A minibinder against a cyanobacterial NADH dehydrogenase

The starting design was an 88-residue helical minibinder that lay against its target, NADH dehydrogenase (quinone) from Cyanophyceae, mainly through its first two helices. All structures and effects on binding described here are a model's predictions, not measurements.

Target sequence: MPKPIIEVDSPLREGDRRILVCQNTSCAAKQSAEILAKFQDEPLPSNCHAYPVGCQGQCSVAPTVRIVPDETWYCRLTPEDTSAICDALREDTVVEEKLNPRIHRYSHY

Starting design: SRRRRFILDIREPFMLFMSDLMSDTGLTPSQISPSNFKIFLDRMRYLQRKHGLISPSDVDEFARIVNNAELSGREKFNSLMRFFRRIA

Near the beginning of binder helix 1, R2, F6, D9 and I10 met the target's Y106 and Y109. Further along, F17, L21 and T25 rested on the target's C55–C59 loop, while D20 and D24 hydrogen-bonded around it. From helix 2, I39 lay against target Q56 and W73, D42 paired with R66, and Y46 touched E71.

Each variant was made from the working design, the best so far, and compared with it. Substitutions always refer to the binder.

1. L16→F, L21→E and D24→E were predicted to weaken binding greatly. The model could not place this variant with confidence, so its new contacts are unknown. L16 had only grazed target G57, but L21 had covered C55 and G57, and D24 had hydrogen-bonded to N24 and S26. A charge on the surface that leucine had covered is a plausible liability, though it was not tested alone.

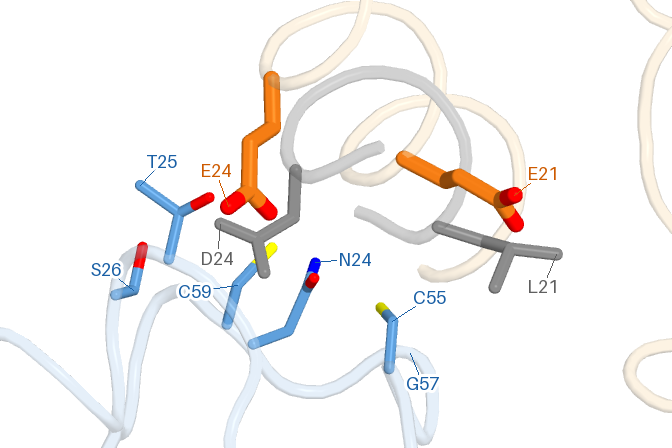
D24→E and L21→E, laid onto the earlier pose near target N24, S26, C55 and G57, with old side chains gray, new ones orange and target residues blue. The close-ups each come from a single predicted structure, whose polar contacts are dashed; the description keeps to bonds found in a majority of the models.

2. With D24→E, T25→S and I39→G, the variant was far less likely to bind, by the model. No reliable pose emerged. Serine lacks a methyl group that T25 may have used against target C55, and glycine removed the whole side chain that had met Q56 and W73. Lost nonpolar surface and a looser helix 2 are possible causes.

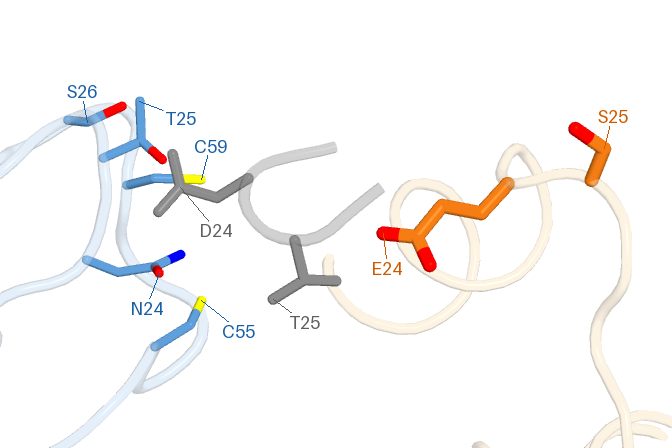
D24→E and T25→S, laid onto the earlier pose near target N24, S26, C55 and C59.

3. P13→D and K38→R left predicted binding about the same. Where proline had only brushed the target, D13 formed a salt bridge with R105 and a hydrogen bond to Y106. Position 38 made no lasting contact with either side chain. The added polar contacts brought no net gain, perhaps because they had to displace water, and the starting design was kept.

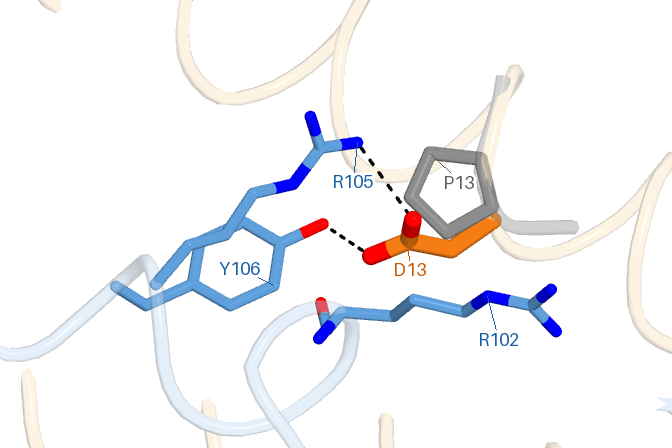
P13→D beside target R102, R105 and Y106.

4. The variant with R2→Y, F6→Y and L47→W was expected to be a much weaker binder. The original residues had all lain against target Y106, Y109 or both. Additional aromatic bulk may have crowded these tyrosines, but the predicted complex was too uncertain to show it.

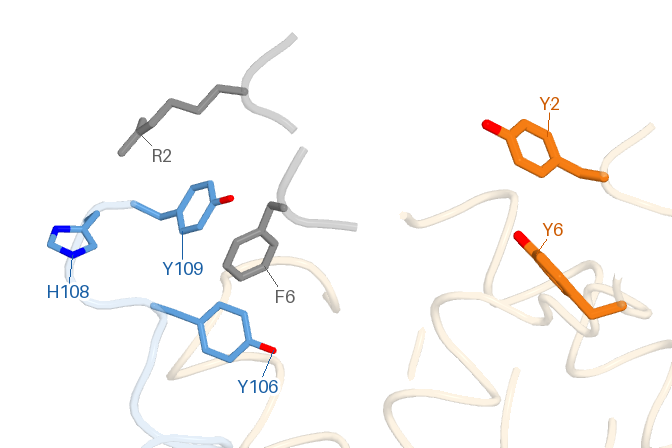
F6→Y and R2→Y, laid onto the earlier pose near target Y106, H108 and Y109.

5. K38→R with Y46→R was far inferior by the score. K38 had made no steady contact, whereas the Y46 ring had rested on target E71. Arginine would ordinarily suit an acidic neighbor, yet the model found no dependable arrangement, and the contacts do not explain the decline.

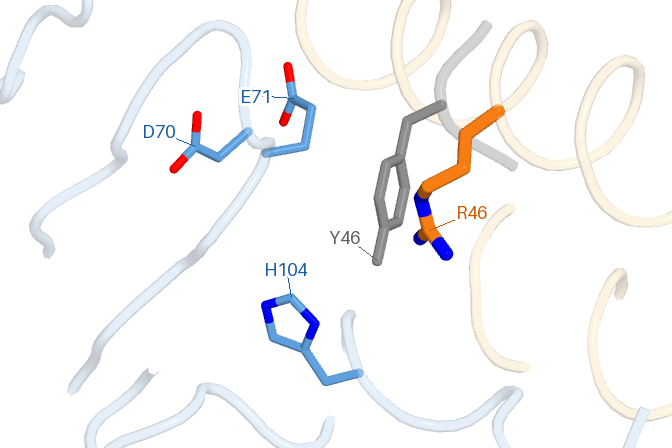
Y46→R, laid onto the earlier pose near target D70, E71 and H104.

6. D20→H, L21→N and T25→K were expected to reduce affinity sharply. D20 had hydrogen-bonded to target S60 and paired with R102, a salt bridge that histidine cannot make. The other substitutions put more polar groups where L21 and T25 had covered C55. Any of these could have contributed, and the new pose was unresolved.

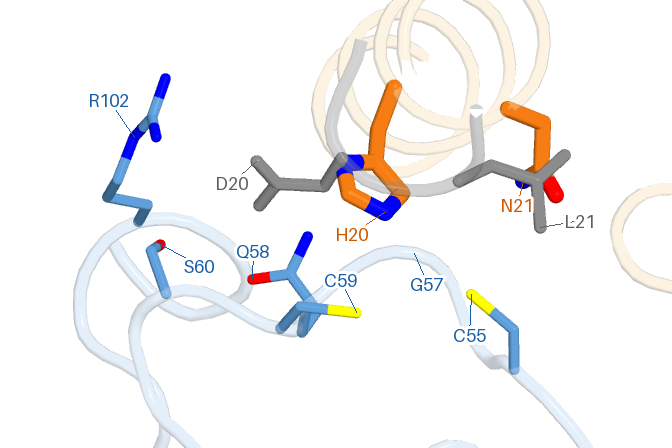
D20→H and L21→N near target C55, G57, S60 and R102.

7. Combining R11→M, L21→I and L53→F was predicted to weaken binding severely. R11 had had no regular partner on the target, L21 had covered C55 and G57, and L53 had touched Y109. Both leucines were replaced by other hydrophobic residues, so shape may have mattered, although no trustworthy pose was available to confirm this.

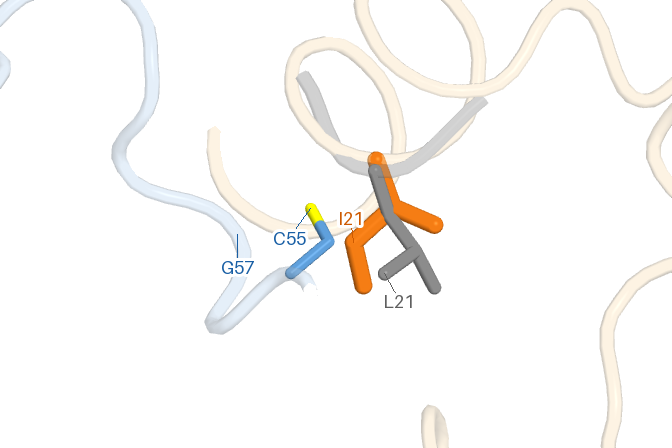
L21→I beside target C55 and G57.

8. P13→D, F17→W and D24→E were predicted to strengthen binding greatly. D13 again engaged target R105 and Y106. W17 kept phenylalanine's contact with G57 and added a hydrogen bond to the Q56 backbone, which its indole NH makes possible. The longer E24 still bonded to N24 and S26, and now also reached C55 and the backbone of target T25. D13 and E24 had each appeared before without a gain, so W17 or the combination may have been responsible. This became the working design.

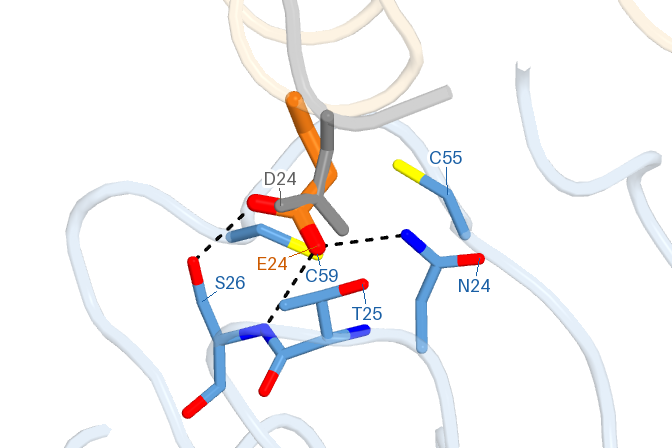
D24→E among target N24, T25, S26, C55 and C59.

9. With E12→R and Y46→R, the variant was expected to be a far weaker binder. E12 had formed a salt bridge with target R105; R12 instead set a positive charge beside it, and the binder's D9 lost its hold on R105 too. R46 still lay against E71, as tyrosine had. The charge reversal at position 12 was the likelier cause.

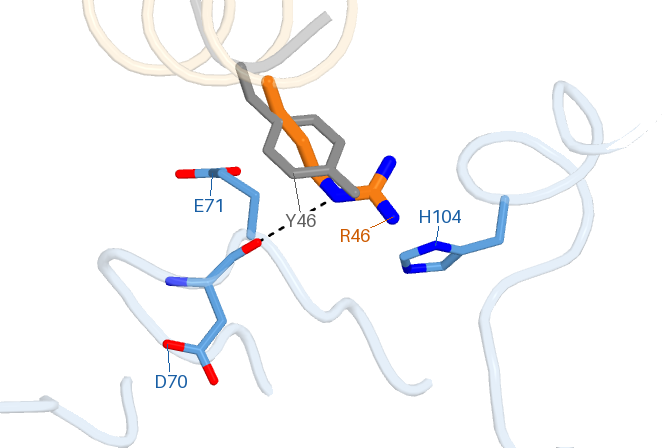
Y46→R beside target D70, E71 and H104.

10. R5→K, L21→K and S35→V made binding much less likely, by the model. Position 5 kept its backbone hydrogen bond to target Y109, and position 35 lost only a faint contact with E7. K21 still touched C55 but no longer covered G57, suggesting that a flexible, charged chain replaced leucine poorly. The binder's D9 and I10 also lost backbone bonds to target R105 and Y106.

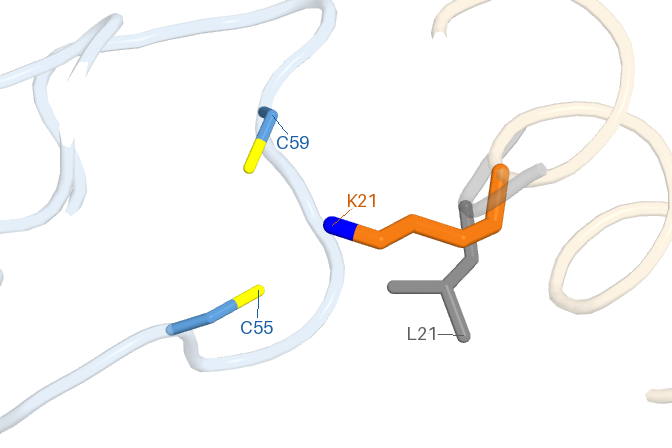
L21→K near target C55 and C59, with the old binder laid onto the new pose.

11. The pair R2→H and I39→L was markedly inferior by the score. H2 stayed against target Y109 but lacked arginine's hydrogen bond to its backbone. L39 retained Q56 and lost W73, while the binder's W17 lost its bond to the Q56 backbone. Moving the side-chain branch at position 39 may have disturbed the fit around this loop.

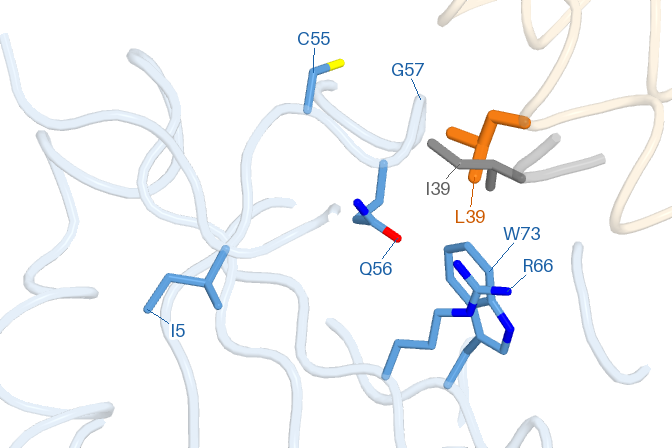
I39→L among target C55, Q56, G57, R66 and W73.

12. P34→R and K38→R were expected to enhance affinity. Neither position held a steady target contact before or after, so the contacts do not account for the gain. Added positive charge may have complemented the target's nearby acidic surface, or replacing proline may have altered helix 2. Both substitutions entered the working design.

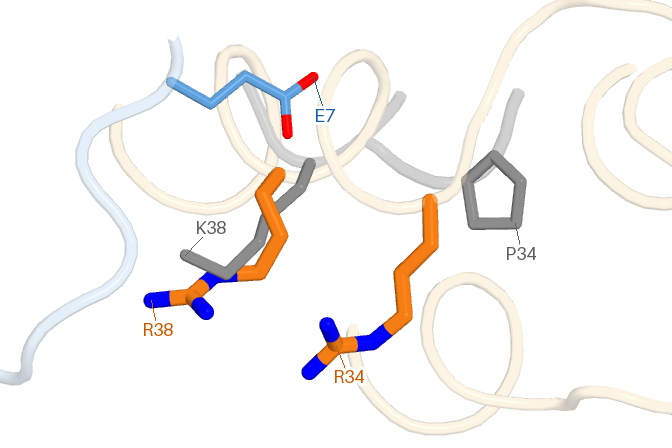
K38→R and P34→R, shown with target E7.

13. W17→M, D20→S and R43→K were predicted to weaken binding considerably. M17 only skimmed the target and lost the hydrogen bond to Q56. S20 bonded to the G57 backbone but gave up aspartate's bonds to C59 and S60 and its salt bridge with R102. K43 scarcely reached I103, on which arginine had rested. Each smaller side chain engaged less of the target, and the losses probably added up.

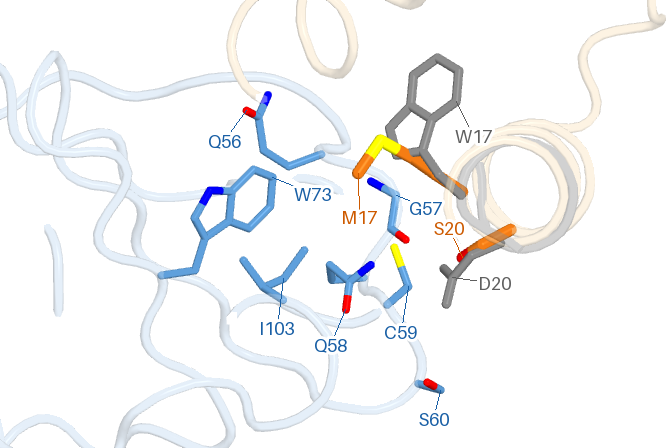
D20→S and W17→M near target Q56, G57, C59, S60, W73 and I103.

14. D9→W, I10→M and W17→S gave what was expected to be a much weaker binder. W9 touched target Y106 but lost aspartate's polar contacts with R105, Y106 and Y109, and M10 fell away from Y106. S17 found hydrogen bonds to Q58 and R102 but left Q56 and G57. The binder's D13 also switched from R105 to R102, suggesting that helix 1 had shifted.

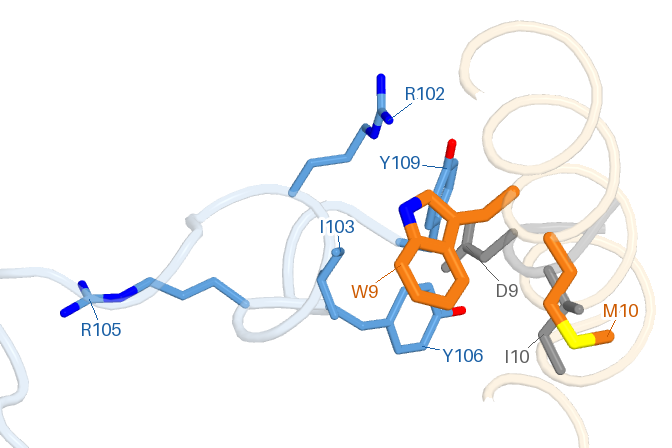
D9→W and I10→M near target R102, R105, Y106 and Y109.

15. L27→K, L53→F and E75→S were expected to reduce affinity. Positions 27 and 75 stayed clear of the target. F53 made only glancing contact with Y109, where leucine had sat firmly, and the binder's D9 and E12 lost their salt bridges with R105. The ring may have fitted less well, though indirect effects of the other substitutions cannot be excluded.

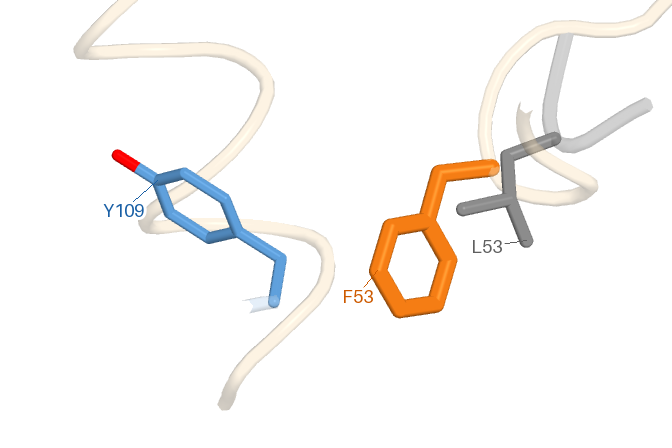
L53→F beside target Y109.

16. With R5→K, L21→I and I39→L, the model judged binding far less likely. K5 preserved the backbone bond to target Y109, but I21 lost C55 and L39 again lost W73. The binder's W17 gained contact with W73 and I103, while D20 lost its contacts with G57, Q58 and the C59 backbone. Leucine and isoleucine are isomers, so branching position seems to have mattered here.

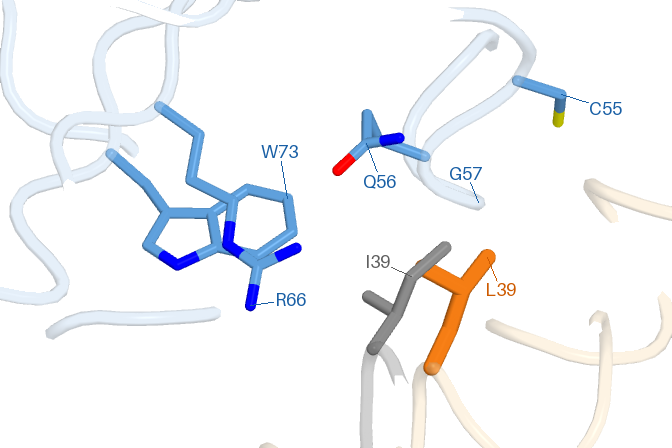
I39→L near target Q56, G57, R66 and W73.

17. Q31→E, N36→Q and Y46→R were predicted to strengthen binding. Positions 31 and 36 had no steady target contact in either form. Tyrosine had lain against target D70 and E71; R46 kept E71 and hydrogen-bonded to the D70 backbone, and the binder's R43 gained contact with W73. Arginine plausibly suited this acidic patch, but it had also appeared in variants 5 and 9, so any benefit probably depended on its context. All three substitutions were kept.

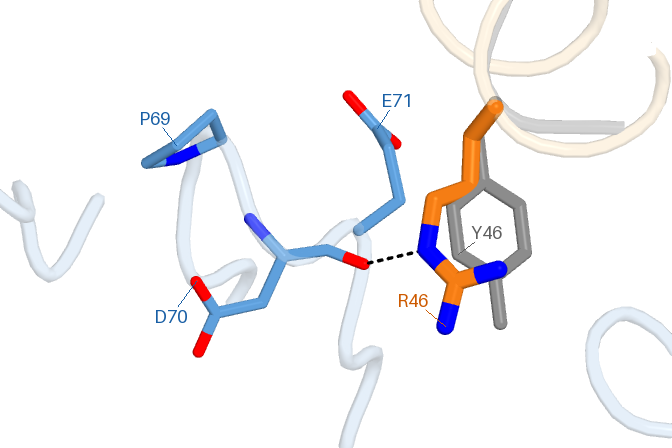
Y46→R beside target P69, D70 and E71.

Variant 17 was the best design overall, far superior to the start by the score, with a confidently predicted interface. It carried P13→D, F17→W, D24→E, Q31→E, P34→R, N36→Q, K38→R and Y46→R. In this complex, R38 also formed a salt bridge with the target's D9.

Final design: SRRRRFILDIREDFMLWMSDLMSETGLTPSEISRSQFRIFLDRMRRLQRKHGLISPSDVDEFARIVNNAELSGREKFNSLMRFFRRIA

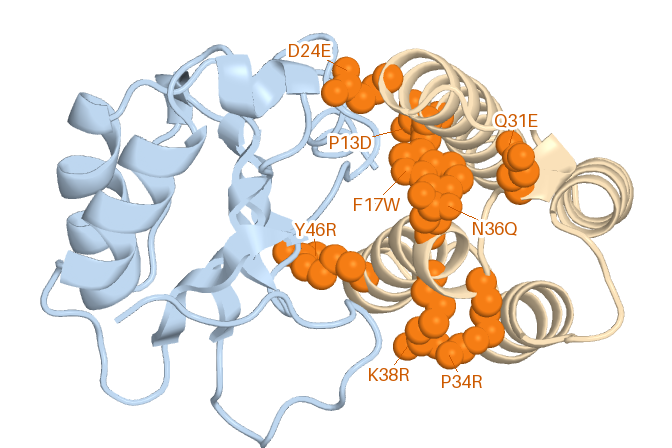
The whole final complex, with the target pale blue, the binder pale orange and side chains that differ from the start as orange spheres.

The predictions favor a binder whose first helix spans two regions of this target. At target R105, Y106 and Y109, they favor acidic residues at binder positions 9, 12 and 13, together with close packing from R2, F6, I10, L47 and L53. Around the target's C55–C59 loop, they favor tryptophan at 17 for packing and a backbone hydrogen bond, aspartate at 20 for S60 and R102, leucine at 21 over C55 and G57, and glutamate at 24 to reach N24 through S26. On helix 2, the preferred design has isoleucine at 39 against target Q56 and W73, aspartate at 42 opposite R66, and arginines at 38, 43 and 46, the outer two facing acidic patches.

The predictions disfavor a positive charge facing target R105, smaller side chains at binder positions 17 and 20, added aromatic bulk around the target's tyrosines, and replacements for L21 or I39, even by their isomers. Because every variant combined substitutions, these preferences are inferences from recurring patterns and modelled contacts.